# Editing a minibinder against an Arthrobacter Hsp90 activator homologue

The target is an Arthrobacter protein, the Activator of Hsp90 ATPase homologue 1/2-like C-terminal domain-containing protein.

Target sequence: MDDELPDDGEDFLHMVRDLPSGPSAIYSAWIDLAGITAWWGAEGFIVPPDRVSANQHEGGDYQACMVNTVTGDEVWWGGEYRILDPPRQFEVTQQWRHADGSPAGPVRVINVMLEPLQIPEDEAITRMTFREGPFSEDKLLRGHEATWNQSFSRLAGYLARRGGRQ

The starting design, an 81-residue minibinder: SRLFAIVFEALVFLEVLVDDVEDPDVRELALDIIEELRRSSVDDPEDRRRLRRKLERFLEAADPDEDFSEAVRRLKREMFG

Co-folded model of the target and the binder:
């Protein structure tokens, strides 16, 4: 294993989920960095809205900070928007950062594609195809898969709450 | 810092994976690690030492093939070498 990793086809995590929501709601849940801890599984962290910087265009930089509410520890992350095609698709780079924007971890690509399967809003189902990578180790890839399985269950619940369900 | 990101990732992973720890006594050790991560700062040397001891105790008791155990080994390696 050396530092160079293959592109999309070799060490990328690929997951498919059918979610009971329209594609615009799913797209927004991913893109809204200030609200992301509501479903991402980051219990005990908040994202202060004044620490979100997002130039939402292709090639634009984004950055946000999660703050541990118990310790005050700051966790910064960011990247670049590569594809912004709402509500069907987005692709970003993502890495941990220091507060000054310098790299603090490996760069990964996240791509999300959203295909509506049913049209009526109260019966809307969207197929989300999620890709993330590259990963340097298979065990790391599998760990991310287990984590995303849980996060996507939380996403379904989050979408139901935002939909004003009864 | 880089250690803050490492702790955050570990916490997220371990909270998901704890449900797969089969042995109840080992699961209690796993839950103790999760609580430690929620309340400890990586900048505090005593917090770091306490966390290290909990990781080591868990690994001594755990099934090495469980995903939680791998996540703990990764966390320990990244934080303490």

The site on the target spans strands (including M66, D73, V75 and W96), loops (including F45, T71 and E137) and a helical stretch from K139 to T147. All structures and binding effects here are inferred by computation, not measured. Each round edits the baseline, meaning the best design so far, and is compared with it.

## Round 1: F to A at position 8

The binder's F8, in helix 1, rests against target A42, F45, M66, V75 and W96. Does alanine sacrifice binding strength?

Yes, predicted strength falls, and the baseline stays. The variant cannot be placed on the target with confidence. A methyl group is probably too small to cover this hydrophobic patch.

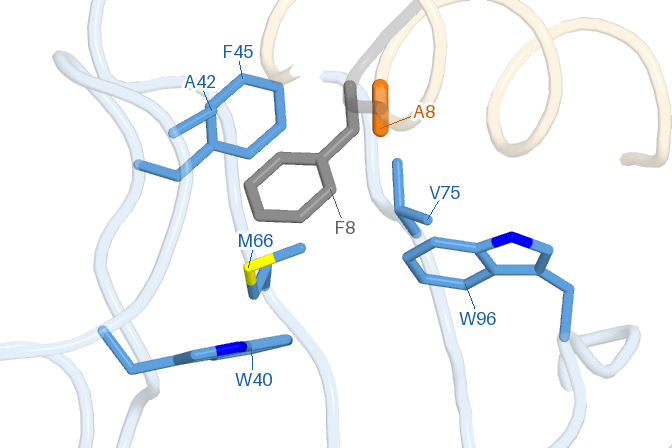
F to A at position 8, with the old side chain gray, the new one orange, and target W40, A42, F45, M66, V75 and W96 blue. In every panel, a dashed line is a polar contact in that particular model; the discussion ignores those that don't recur across predictions.

## Round 2: A to E at position 71

The binder's A71, in helix 4, has no steady contact with the target. With glutamate there, would the binder hold on more firmly?

Yes, far more firmly in the prediction, and this becomes the baseline. E71 finds no steady partner either, and binder R74 loses its salt bridge to target E137, so the contacts do not explain the gain.

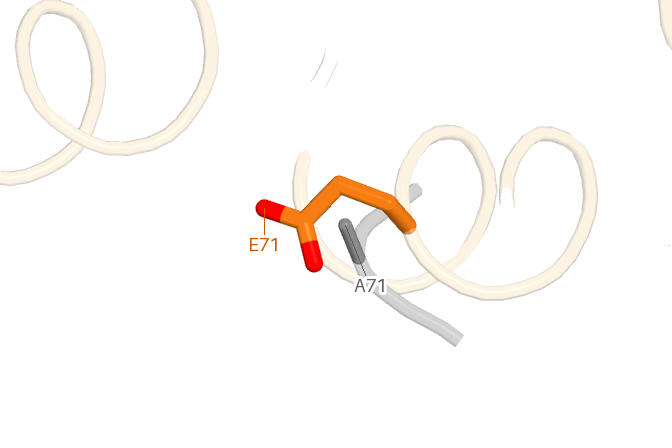
A to E at position 71, with no target residue near enough to draw.

## Round 3: R to H at position 2 and S to N at position 41

Both lie in binder loops. R2 grazes target H98 and A104, while S41 sits against target T71 and hydrogen-bonds to D73. What's the verdict on the pair?

Unfavourable, with far weaker predicted binding and no reliable placement. The baseline stays. Asparagine may fit poorly where serine makes its bond, but neither edit is tested alone.

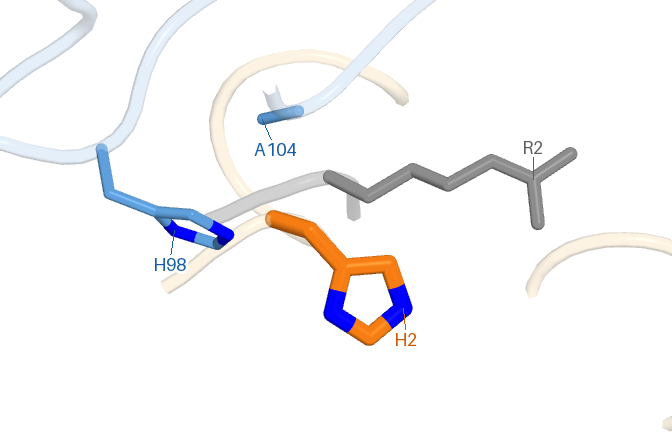
R to H at position 2, with target H98 and A104.

## Round 4: S to H at position 40

The binder's loop residue S40 brushes target T71 and D73. What does histidine do to predicted binding?

Decline. The baseline stays. H40 brushes only T71, and neighbouring binder S41 no longer rests on that threonine, suggesting that the larger side chain disturbs the loop's fit.

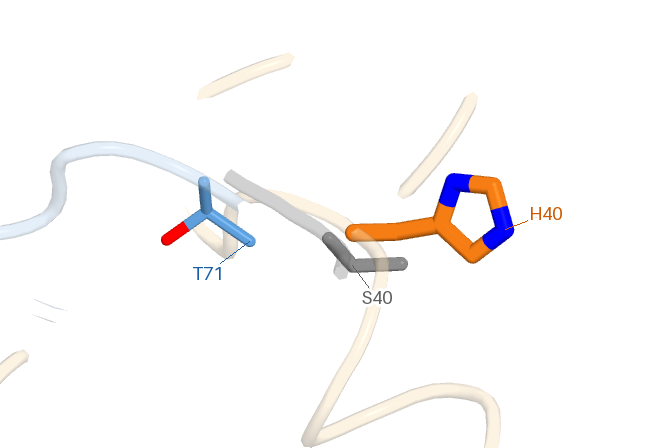
S to H at position 40, with target T71.

## Round 5: R to S at position 2 and F to T at position 13

Binder R2 skims target H98 and A104, and binder F13, in helix 1, lies against target G143 and T147. Do these edits sacrifice binding strength?

No, predicted strength improves, and both enter the baseline. S2 skims only H98, while T13 meets target K139. Binder V16 gains contact with target R142 and G143, and binder L17 with K139, though binder V12 eases off target T147. Removing the ring may let helix 1 settle along the target helix, but the credit belongs to the pair.

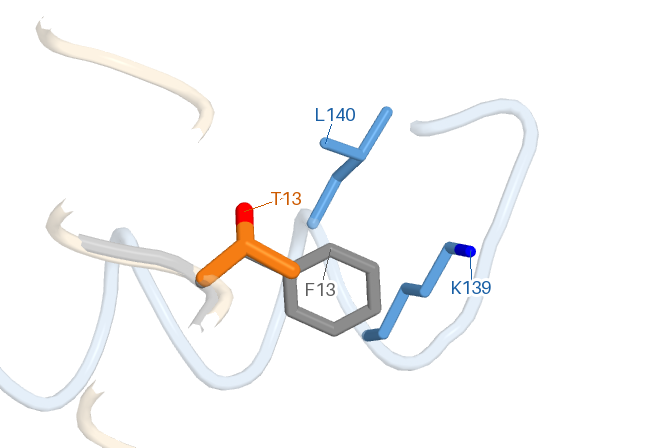
F to T at position 13, with the old binder laid onto the new pose beside target K139 and L140.

## Round 6: R to Q at position 39

The binder's R39, in helix 2, just reaches target V70 and T71. Would glutamine give a firmer hold?

No, the modelled hold is about as firm as before, and the baseline stays. Q39 makes the same glancing contacts, so the charge here probably matters little.

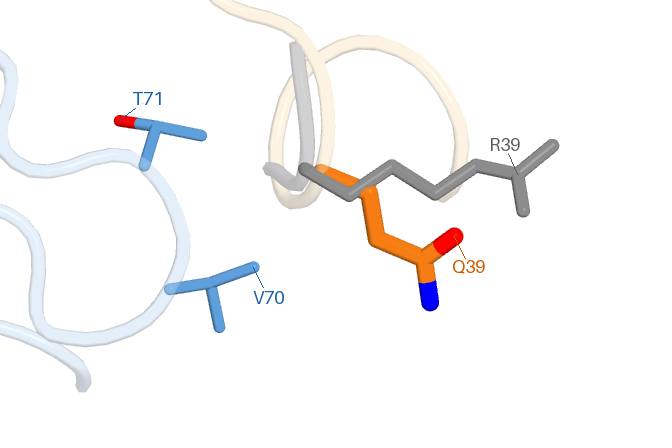
R to Q at position 39, with target V70 and T71.

## Round 7: L to Y at position 17

The binder's L17, in helix 1, leans on target K139. What's the verdict on tyrosine?

Neutral. Predicted binding is essentially unchanged, and the baseline stays. Y17 reaches target K139 and R142, and binder D67 gains a salt bridge to K139. However, binder D20 and E71 lose the bridges they make in the baseline to R142 and K139, respectively. E71 also nears the like-charged target E137, and binder V16 leaves target G143. Gains and losses plausibly cancel.

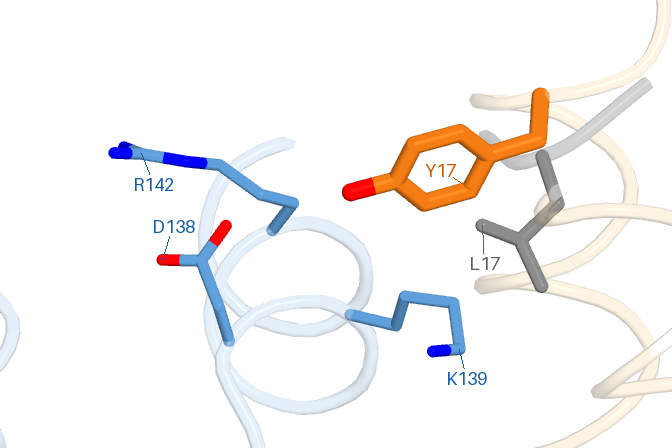
L to Y at position 17, with target D138, K139 and R142.

## Round 8: E to I at position 9 and R to E at position 38

Binder E9, in helix 1, hydrogen-bonds to target W96 and H144, lies against W96 and L140, and forms a salt bridge with R108. Binder R38, in helix 2, hydrogen-bonds through its backbone to target N68. Which word describes the predicted consequence?

Decline, and a large one. The baseline stays. The binder adopts a different pose, with I9 against target F45 and D73, and E38 hydrogen-bonded to the backbone of target G143. Losing E9's polar network is a plausible cause, though the charge reversal may contribute.

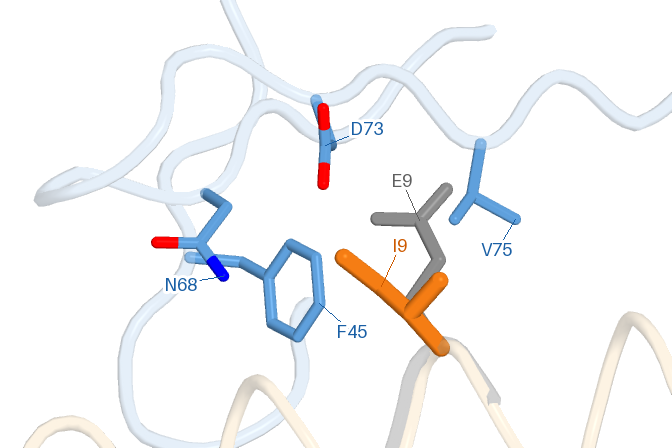
E to I at position 9, with the old binder laid onto the new pose beside target F45, N68, D73 and V75.

## Round 9: E to Y at position 70 and E to K at position 71

In binder helix 4, E70 sits near the like-charged target E137, and E71 forms a salt bridge with target K139. Do these edits cost binding strength?

Yes, computed strength drops, and the baseline stays. Y70 grazes E137 and K71 bridges to it, while binder D67 pairs with K139. Binder V16 loses target G143, and binder D20 loses its bridge to target R142. The new charge pairs apparently fail to repay the losses.

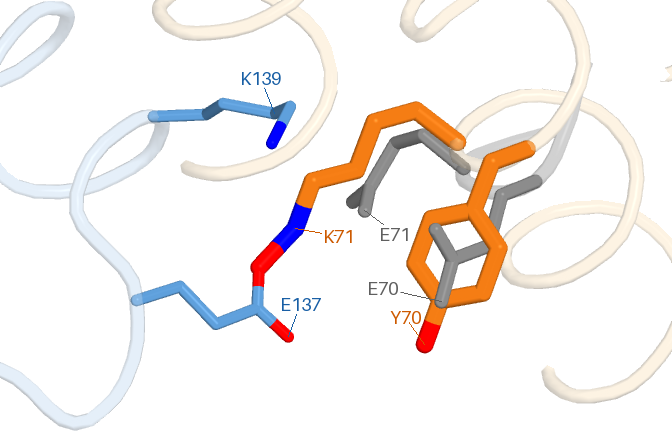
E to Y at position 70 and E to K at position 71, with target E137 and K139.

## Round 10: F to V at position 8

Binder F8 now nestles among target A42, F45, M66 and W96. Would valine hold the target more firmly?

No, less firmly by prediction, so the baseline stays. V8 contacts target M66, V75 and W96 but misses A42 and F45, and binder F4 comes off target E74. As with alanine, a smaller hydrophobic side chain seems unable to span the patch.

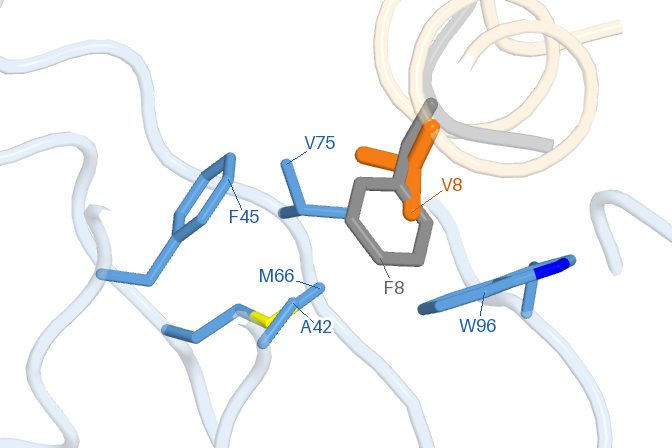
F to V at position 8, with target A42, F45, M66, V75 and W96.

## Round 11: E to S at position 9 and E to A at position 70

Binder E9 engages target W96, R108, L140 and H144, while binder E70 lies near target E137. What's the verdict on shortening both?

Unfavourable, with much weaker predicted binding. The baseline stays. The pose shifts, S9 only brushes L140, A70 has no steady partner, and binder V16 leaves target G143. Any relief of repulsion at position 70 is probably outweighed by the lost bonds at position 9.

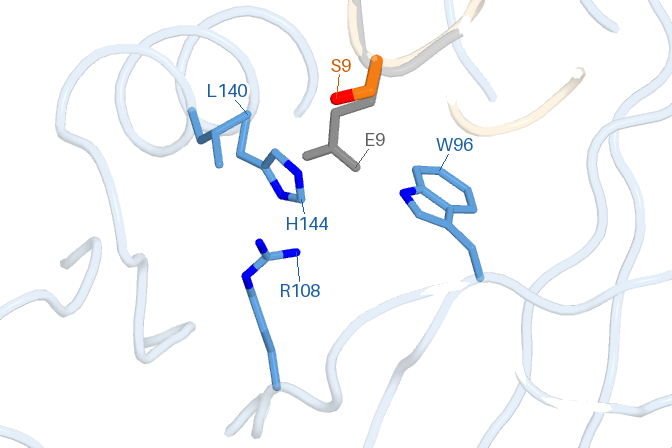
E to S at position 9, with target W96, R108, L140 and H144.

## Round 12: V to L at position 16 and E to Q at position 70

Binder V16, in helix 1, fits against target R142 and G143, and binder E70 is close to target E137. What is the expected effect on binding?

Decline. The baseline stays. L16 keeps only R142, and Q70 skims target K139. Binder L17 loses K139, and binder D20 its bridge to R142. Leucine may hold the helices apart, though the two edits' effects cannot be separated.

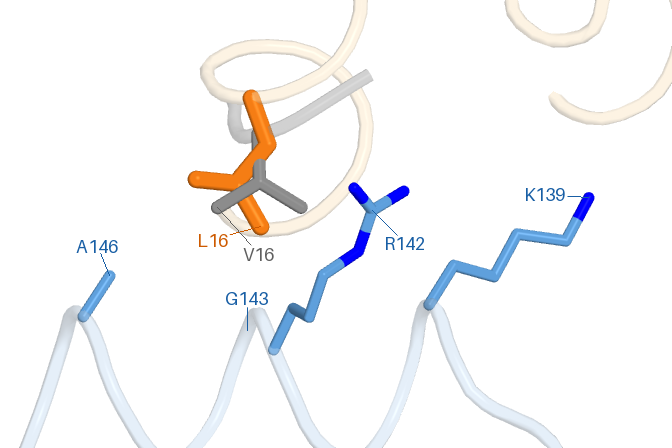
V to L at position 16, with target K139, R142, G143 and A146.

## Round 13: V to I at position 12

The binder's V12, in helix 1, makes only light contact with target G143 and T147. Does isoleucine sacrifice binding strength?

No, predicted strength improves, and the edit joins the baseline. I12 sits against target G143 and H144, although binder D20 loses its bridge to target R142. The added carbon probably fills space beside the glycine, which has no side chain to occupy it.

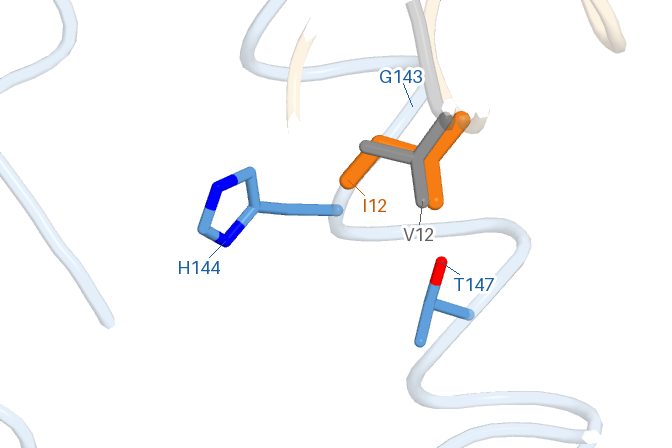
V to I at position 12, with target G143, H144 and T147.

## Round 14: F to A at position 8 and E to A at position 71

Binder F8 covers target A42, F45, M66 and W96, and binder E71 pairs with target K139. Would alanines give a firmer hold?

No, the predicted hold is far weaker, and the baseline stays. A8 keeps only W96, A71 has no steady contact, and binder E9 slips off target L140. Binder D67 gains a bridge to target R142, and binder R74 leaves the like-charged K139. Rounds 1 and 2 suggest that both edits contribute to the loss.

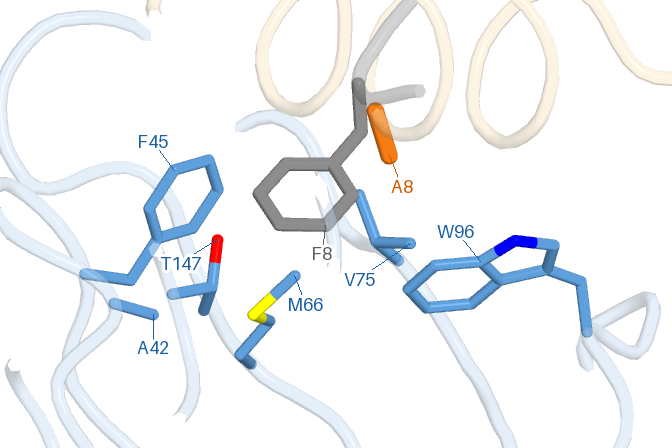
F to A at position 8, with target A42, F45, M66, V75, W96 and T147.

## Round 15: F to V at position 4

The binder's F4, in helix 1, lies across target D73 and E74. What's the verdict on valine?

Neutral. Modelled binding is about the same, and the baseline stays. V4 contacts target V75 instead, and binder D43 approaches the like-charged D73. The ring seems dispensable on this acidic stretch.

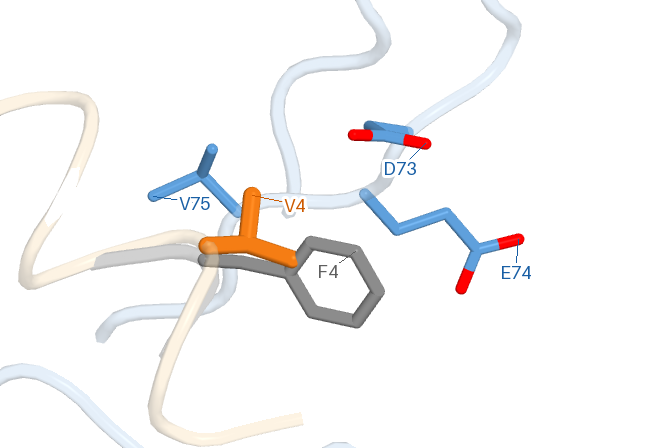
F to V at position 4, with target D73, E74 and V75.

## Round 16: E to S at position 9

Binder E9 still bonds to target W96, H144 and R108 and rests on L140. Which word sums up the predicted effect of serine alone?

Decline, and a steep one. The baseline stays. The binder takes a different pose, where S9 merely grazes target F45, N68 and D73. Serine lacks glutamate's reach and charge, so this isolated edit suggests that E9's network sets the binder's orientation.

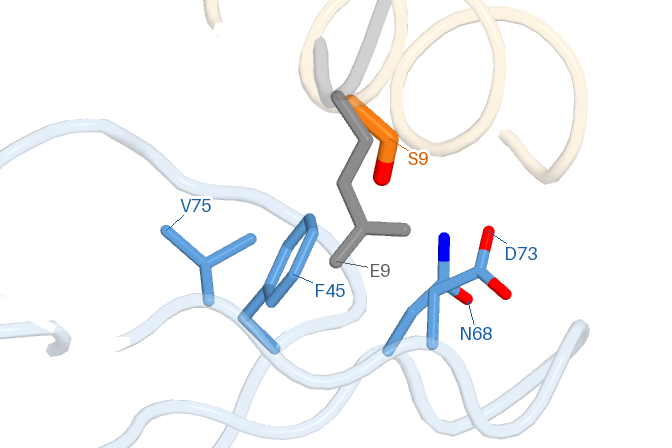
E to S at position 9, with the old binder laid onto the new pose beside target F45, N68, D73 and V75.

## Round 17: F to N at position 4

Binder F4 rests on target D73 and E74. Does asparagine sacrifice binding strength?

No, predicted strength is roughly preserved, and the baseline stays. N4 keeps those contacts and hydrogen-bonds to E74's backbone. Binder R38 gains a hydrogen bond to the backbone of target E43, while binder D43 nears the like-charged D73. New hydrogen bonds may add little when they replace bonds to water.

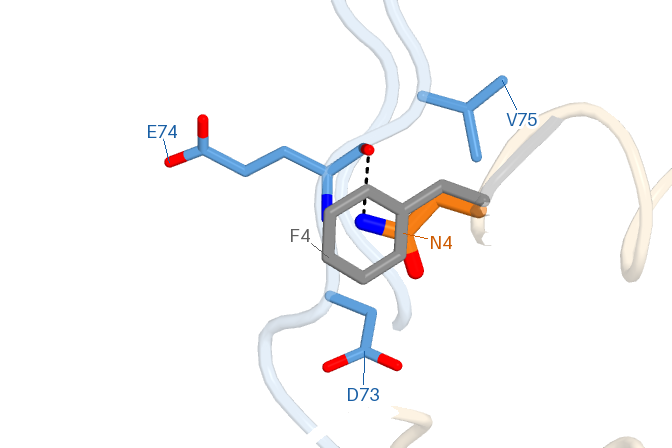
F to N at position 4, with target D73, E74 and V75.

## What this target wants from a binder

The best design is the round 13 variant, with R to S at position 2, V to I at position 12, F to T at position 13 and A to E at position 71. It is predicted to bind far better than the start, and its interface is modelled with confidence.

Final sequence: SSLFAIVFEALITLEVLVDDVEDPDVRELALDIIEELRRSSVDDPEDRRRLRRKLERFLEAADPDEDFSEEVRRLKREMFG

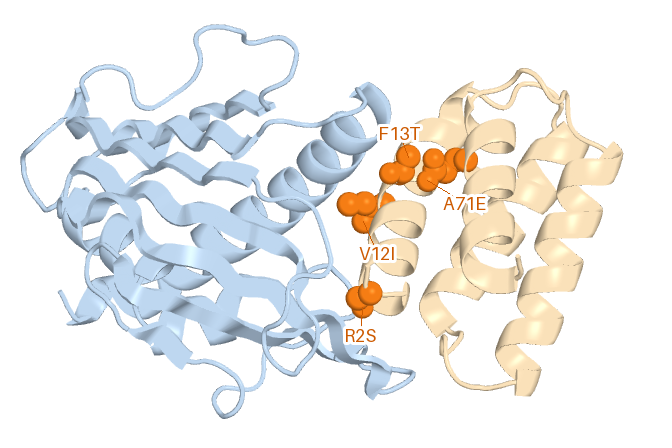
The final complex, with the target pale blue, the binder pale orange, and side chains that differ from the start as orange spheres.

The predictions favour an interface carried by binder helix 1. Position 8 suits a large aromatic side chain over target A42, F45, M66 and W96, and position 9 suits glutamate, bonded to target W96, H144 and R108. Along the target helix, they favour isoleucine at position 12, accompanied by binder T13, V16 and L17, though positions 13 and 16 are edited only alongside others.

They also favour glutamate at position 71, which pairs with target K139 in the final model, and an undisturbed binder S40 and S41 beside target T71 and D73. Positions 4, 17 and 39 tolerate the replacements tried. The edits to avoid, by prediction, are shrinking F8, trading E9 for an uncharged residue, removing the negative charge at position 71, and adding bulk to the loop around position 40.